Mutating a minibinder against a MarR family transcriptional regulator

The target was a DNA-binding MarR family transcriptional regulator: MTDLPAFDLEGYLPYRFTVIAAELSDGLARQYRDRFGISIAEWRVLVNVGYGESPALRDIERRVRLEKSKVSRAASRLEAKGYLRKEVDAHDRRLLRLTLTEAGAALLARLIPIAEAYQAELVGRLGPEATLLHAALDRLSPRG

The starting design was this 73-residue minibinder: SEIRRLLREAFRLASRAGRNRVFITAWVRVAQYLENGMPPEPRERARREARRVVEENPDRPYARVFREILKLL

The predicted pose of the binder on its target:
């Protein structure tokens, strides 16, 4: 039998980031599911539509970094619930633009404090290291 | 309440392009003030963002509505 080469998977940053991202996402997802019946994919679409100035669906797919089918289904569920509208772009019929309804904006207003409290909890756990973490993440993935 | 009526009017007056980041932020913060009601921080956040709408989007139809909201905050 051939031995496998040594590899520290638990120290491998791409893997470690995947695991921690899932754990942090689950923490927020439970609160949204239990209180509003909103999935994390729906939250990500809703917040990007609200702050993305009437984005095309493809723009959201790129920003959210989820599988395209998950983004599309989340957008459809949000539309079915009355929180956003899909419209074909008047100038490019290949583009599907998304806008918030008033109900969607009202929902967003209720979801944001939960995300803010969750962020404050995470920052509290990190303490002074929160600033160092942001700097490290910016080195790996510049925000601008 | 009068602020809630004004929020609905502001959203109705906002075109798709007019629902920019400044507008949505102000709308959300005023809505949060209505939900939470009383502490100085939500009120002051709502005032700050409503003023930003008036300053950055003065020619939009909803700017008049946010001027009225500011009188009530």
């Amino acid at each position: 039998m051939t031995d496998l080469p040594a590899f520290d998977l638990e120290g491998y940053l791409p893997y470690r980031f995947t695991v921690i991202a899932a754990e942090l996402s689950d923490g927020l997802a439970r609160q949204y599911r239990d209180r509003f019946g909103i999935s994390i994919a729906e939250w990500r679409v809703l917040v990007n539509v609200g702050y993305g100035e009437s984005p095309a669906l493809r723009d959201i797919e790129r920003r959210v970094r989820l599988e395209k089918s998950k983004v599309s289904r989340a957008a459809s569920r949000l539309e079915a619930k009355g929180y956003l509208r899909k419209e074909v772009d008047a100038h490019d019929r290949r583009l599907l633009r998304l806008t918030l309804t008033e109900a969607g904006a009202a929902l967003l207003a209720r979801l944001i404090p939960i995300a803010e409290a969750y962020q404050a909890e995470l920052v509290g756990r990190l303490g002074p290291e929160a600033t160092l973490l942001h700097a490290a993440l910016d080195r790996l993935s510049p925000r601008g | 309440s009068e602020i809630r009526r004004l929020l609905r009017e502001a959203f109705r007056l906002a075109s798709r392009a007019g629902r920019n980041r400044v507008f949505i932020t102000a709308w959300v913060r005023v809505a949060q003030y209505l939900e939470n009601g009383m502490p100085p921080e939500p009120r002051e956040r709502a005032r700050r963002e409503a003023r930003r709408v008036v300053e950055e989007n003065p020619d939009r139809p909803y700017a008049r509505v946010f001027r009225e909201i500011l009188k009530l905050l």

The site ran from target G50 to E53, across a strand carrying T99 and L100, and along a helix from E102 to E116. That helix offered small alanines (A105, A106, A109) between acidic ends. The binder faced it with its first two helices and their connecting loop.

All structures and binding effects here are a model's best guesses, and none was measured. Each design was built on the current lead, initially the starting sequence. Residues below belong to the binder unless labelled as the target's.

The first design was F11Y/N20R. In helix 1, F11 lay against target L100, T101, E102 and A105, while loop residue N20 touched target E53. The pair seemed to hurt predicted binding badly. The model could not place the variant reliably, leaving no contacts to explain the loss.

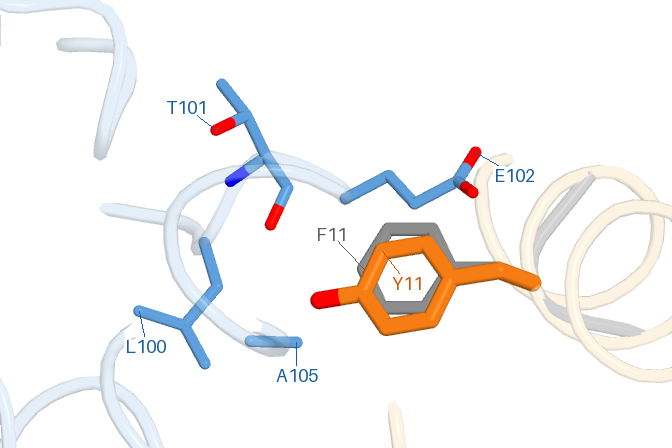
F11Y overlaid on the earlier pose, with the old side chain gray, the new one orange, and target L100, T101, E102 and A105 blue. In every panel, a dashed line is a polar contact in that particular model; the text follows the consensus of the predictions, so the two can differ.

R8S/I24H changed R8, which rested on target E102, and I24 in helix 2, which met target G50 and Y51. Going by the prediction, it probably impaired binding. No dependable pose emerged, but a polar histidine may have suited that patch less than isoleucine, and serine gave up a charge near a glutamate.

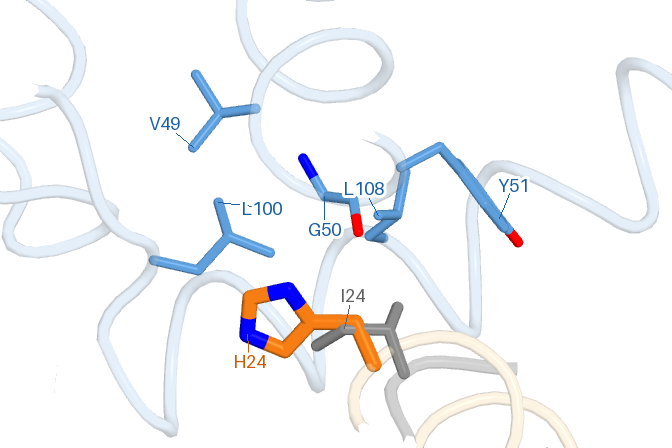
I24H among target V49, G50, Y51, L100 and L108.

In R19I/A31Q, loop residue R19 had hydrogen bonded to the backbone of target L100, and A31 in helix 2 had grazed target A109. The predicted outcome was a gain of affinity, and this became the current lead. Q31 packed against target A109, while I19 only brushed target G50, E53 and L100. I24 picked up target L100, though R16 lost its salt bridge to target E87 and its contact with target T99, and Q32 left target P113. The added packing may have outweighed those losses.

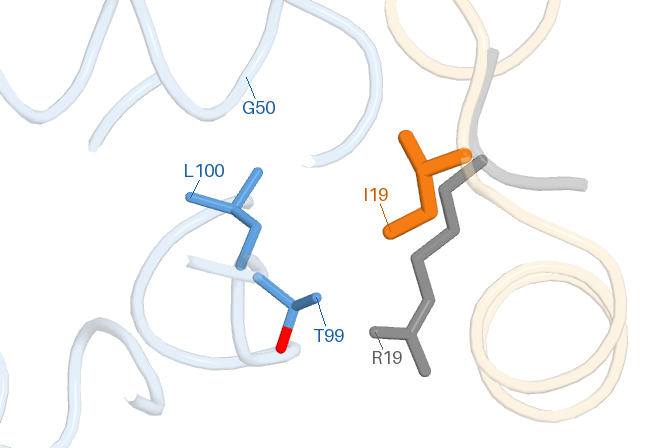
R19I beside target G50, T99 and L100.

I24Y/R29F/Q32Y put aromatics along helix 2. I24 had touched target Y51 and L100, R29 had a salt bridge to target E116, and Q32 bonded to the backbone of target A109. Relative to the current lead, computed affinity fell sharply. The placement was uncertain, plausibly through crowding and the lost charge pair.

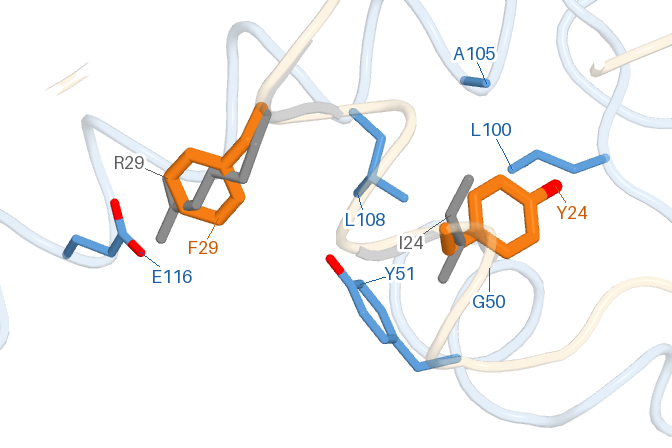
I24Y and R29F on the earlier pose, with target G50, Y51, L100, A105, L108 and E116.

Next came R21A/W27Y/R29V, all in helix 2. R21 had lain against target Y51 and bonded to its backbone, W27 covered target E102, A105 and A106, and R29 paired with target E116. Applied to the current lead, the set strongly disfavored modelled binding. No clear complex formed, perhaps because all three contacting side chains shrank.

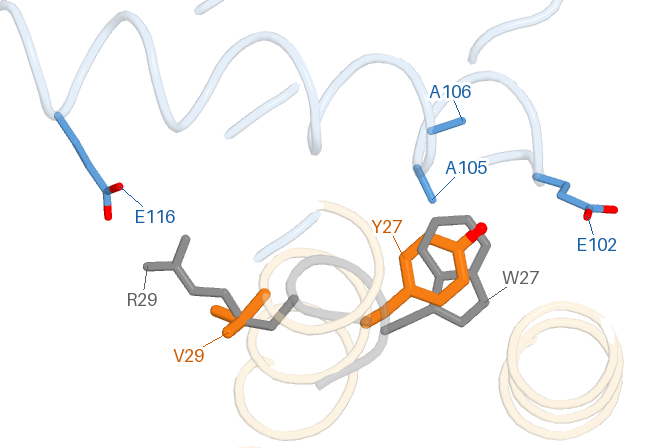
W27Y and R29V with target E102, A105, A106 and E116.

R8K/N20Q/R21K/I24T altered residues touching target E102 (R8), E53 (N20), Y51 (R21 and I24) and L100 (I24). Predicted binding was, tentatively, much reduced, and the pose was unresolved. Even similar residues differ in ways that could matter: lysine lacks arginine's flat hydrogen-bonding group, and threonine offers less nonpolar surface than isoleucine.

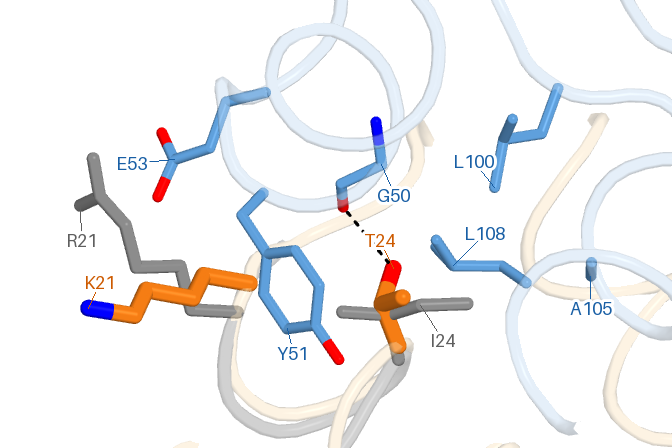
I24T and R21K with target G50, Y51, E53, L100, A105 and L108.

R8Y/R21W replaced the arginines on target E102 and Y51 with aromatics. In the model, this seemed to hurt binding severely, with no settled position for the binder. Removing two positive charges near an acidic surface was one plausible cause.

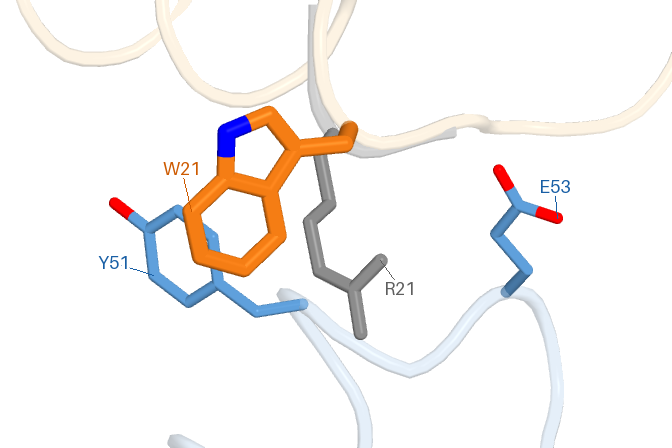
R21W next to target Y51 and E53.

In I19Y/Q31A/K71E, I19 had skimmed target G50, E53 and L100, Q31 sat on target A109, and K71 in helix 4 had no lasting contact. The set probably made no difference to predicted binding and was not kept. Y19 packed against target L100 and bonded to its backbone, but A31 hardly reached target A109, and I24 lost target L100. Gains and losses may have cancelled.

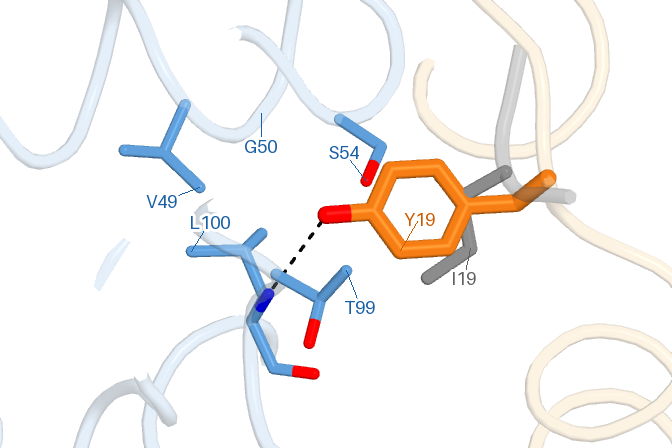
I19Y among target V49, G50, S54, T99 and L100.

R21L/T25I/V28D/R29V reworked helix 2, where R21 bonded to target Y51, T25 grazed it, V28 lay on target A109 and R29 paired with target E116. The prediction was a large loss of affinity, without a credible pose. Besides removing both arginines, it put a charge on a nonpolar contact, which was probably costly.

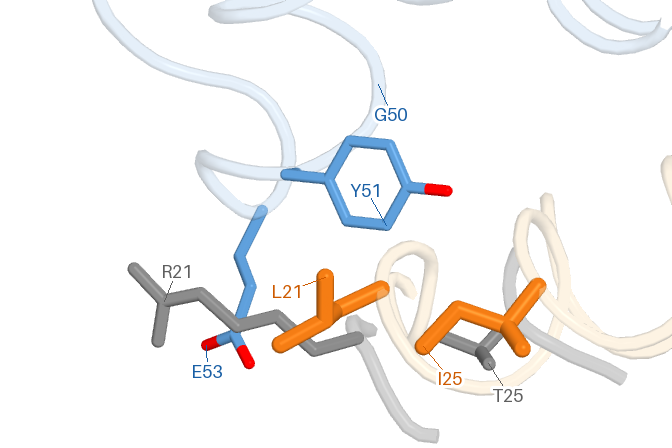
R21L and T25I on the earlier pose, with target G50, Y51 and E53.

In F11E/N20D/Q32N, F11 had covered target T101, E102 and A105, N20 met target E53, and Q32 bonded to target A109. Against the current lead, expected affinity dropped steeply. The model found no convincing arrangement, possibly because the new acids were repelled by target E102 and E53.

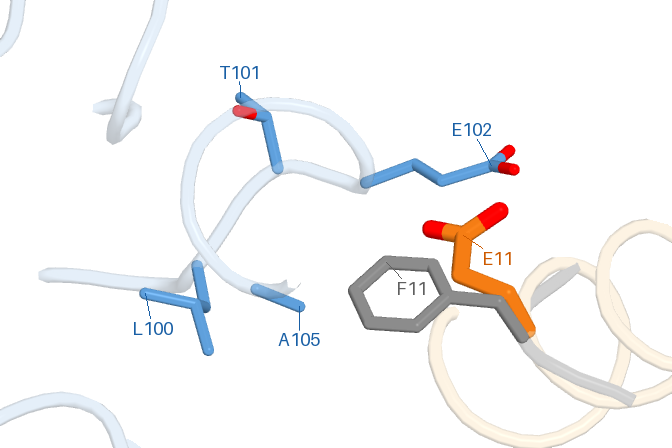
F11E on the earlier pose, with target L100, T101, E102 and A105.

F11Y/Q32T/E35D/R45L changed those same F11 and Q32 contacts, along with E35, salt bridged to target R110, and R45 in helix 3, which had no regular partner. Applied to the current lead, it favored predicted binding, and all four mutations were carried forward. Y11 kept the ring packing and hydrogen bonded to the backbone of target L100 and T101. T32 preserved the bond to target A109, D35 scarcely reached target R110, and I24 traded target L100 for G50. The tyrosine hydroxyl was an attractive explanation, but it was not isolated, and F11Y had fared badly in the first design's context.

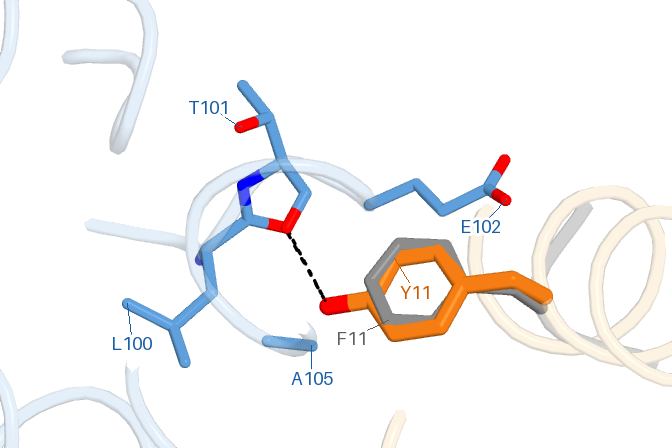
F11Y with target L100, T101, E102 and A105.

R21K/W27N/T32W followed. R21 now engaged both target Y51 and E53, W27 spanned target E102, A105 and A106, and T32 bonded to target A109. Modelled binding was tentatively judged far weaker, and the binder's position was unclear. Asparagine could hardly cover the alanines as tryptophan had, and W32 may have been too bulky.

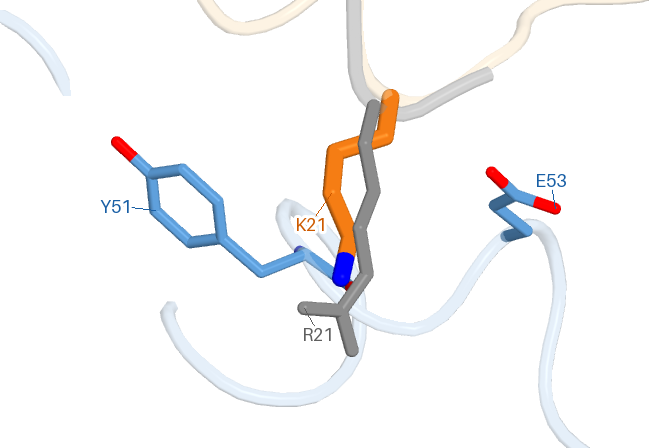
R21K beside target Y51 and E53.

R21Y/R29D replaced the arginine on target Y51 and E53 and the one paired with target E116. It seemed to do great harm to predicted binding. There was no trustworthy pose, but D29 would presumably have turned an attraction into a repulsion.

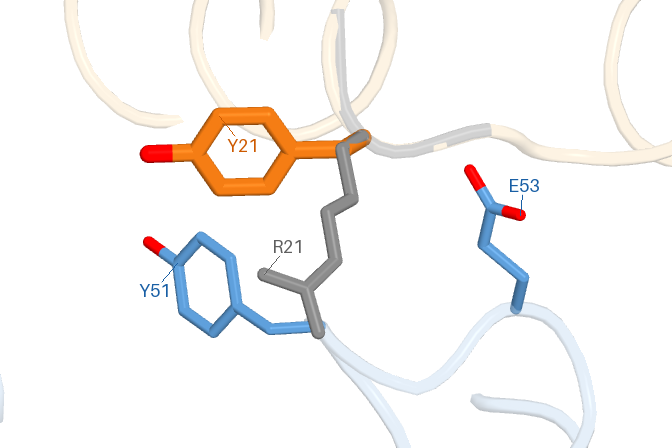
R21Y on the earlier pose, with target Y51 and E53.

In N20R/P42L/R60K, N20 had only brushed target E53, and neither P42 in helix 3 nor loop residue R60 consistently touched the target. It probably improved binding, as computed, and became the current lead. R20 still just grazed target E53, and the other two made no stable contact, so the contacts did not explain the gain. Charge attraction was possible, although N20R had also been in the first design.

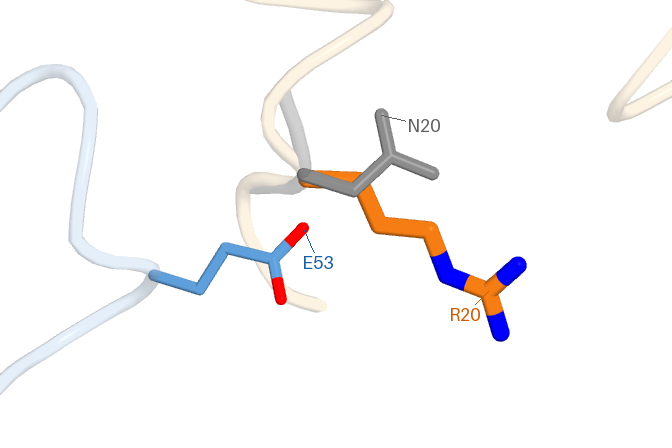
N20R beside target E53.

R8Y/T25L/D35Q changed R8, on target E102, and two marginal contacts, T25 near target Y51 and D35 near target R110. A large loss of affinity was predicted, with no well-defined complex. Losing the positive charge beside target E102 may have contributed.

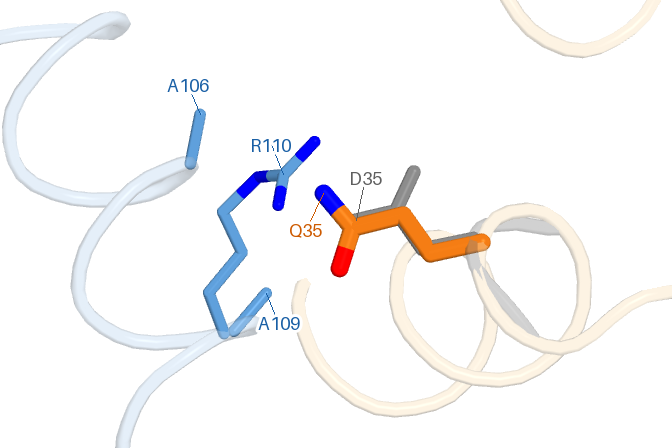
D35Q on the earlier pose, with target A106, A109 and R110.

In Y11K/R21K/D35E, Y11 had bonded to target L100 and T101, R21 held target Y51 and E53, and D35 skimmed target R110. Compared with the current lead, modelled affinity decreased greatly. The pose was unreliable, and flexible lysines probably could not reproduce either flat group's packing and bonding.

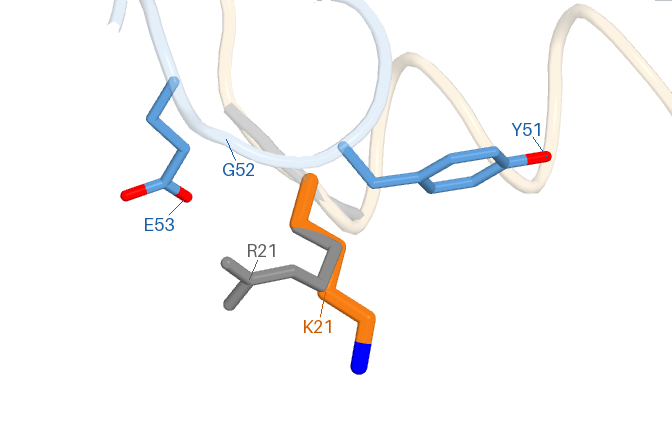
R21K on the earlier pose, with target Y51, G52 and E53.

Y11R/I19V/R29Q changed the ring on target T101, E102 and A105, a light loop contact with target E53, T99 and L100, and the salt bridge to target E116. Made on the current lead, it heavily disfavored predicted binding. No firm placement resulted, and losing the ring or the charge pair could have been responsible.

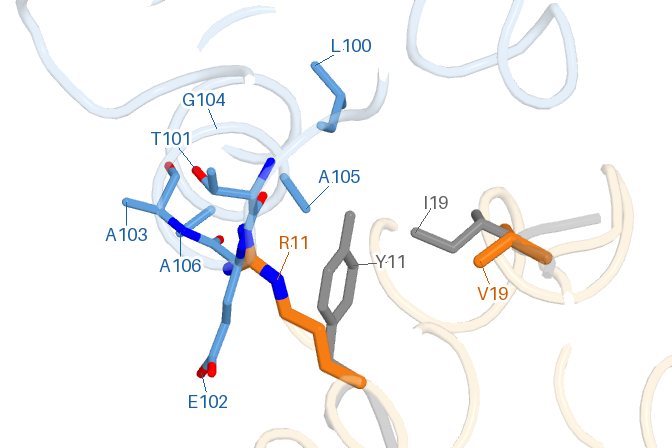
Y11R and I19V on the earlier pose, with target L100 through A106.

R21K/V28A altered R21, on target Y51 and E53, and V28, against target L108 and A109. Computed binding was, tentatively, greatly reduced, and the model could not settle on a pose. Alanine may have left a gap, and lysine may have lost arginine's hold on target Y51.

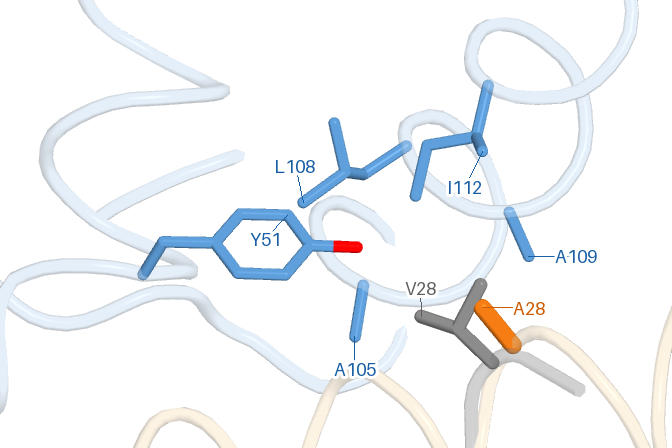
V28A among target Y51, A105, L108, A109 and I112.

The best design overall was the lead produced by N20R/P42L/R60K: SEIRRLLREAYRLASRAGIRRVFITAWVRVQTYLDNGMPPELRELARREARRVVEENPDKPYARVFREILKLL

It carried F11Y/R19I/N20R/A31Q/Q32T/E35D/P42L/R45L/R60K, had a confidently modelled interface, and was predicted to bind far better than the start.

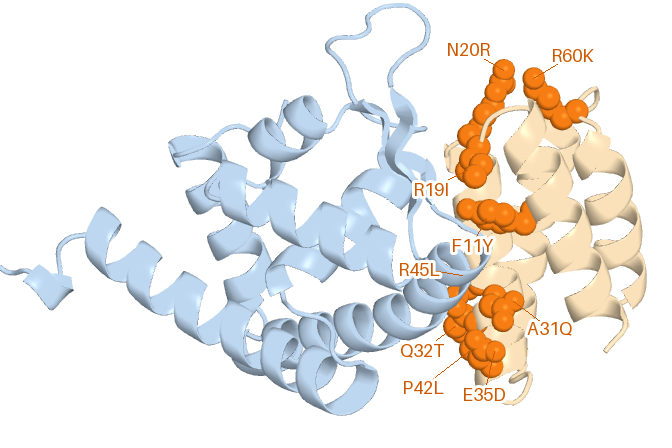
The final complex, with the target pale blue, the binder pale orange, and side chains that differ from the start as orange spheres.

Since mutations always came in groups, the preferences at single positions are inferences. The predictions favored aromatic rings over the target's helix near E102 and A105: W27, and a tyrosine at 11 that also bonded to the backbone of target L100 and T101. They favored branched nonpolar residues in the middle, I24 on target G50 and Y51 and V28 on target L108 and A109. Around these sat arginines, R8 on target E102, R21 on target Y51 and E53, and R29 paired with target E116. Near target A109, Q31 supplied packing, and either glutamine or threonine at 32 supplied a hydrogen bond to the backbone. Position 19 was more forgiving.

The predictions argued against acids facing the target's glutamates, charged residues at 11, polar or bulky residues at 24, and smaller or charged ones at 27 and 28. Every design that replaced R8, R21 or R29 fared worse, including those with lysine at 8 or 21, so the predictions favored keeping all three as arginine.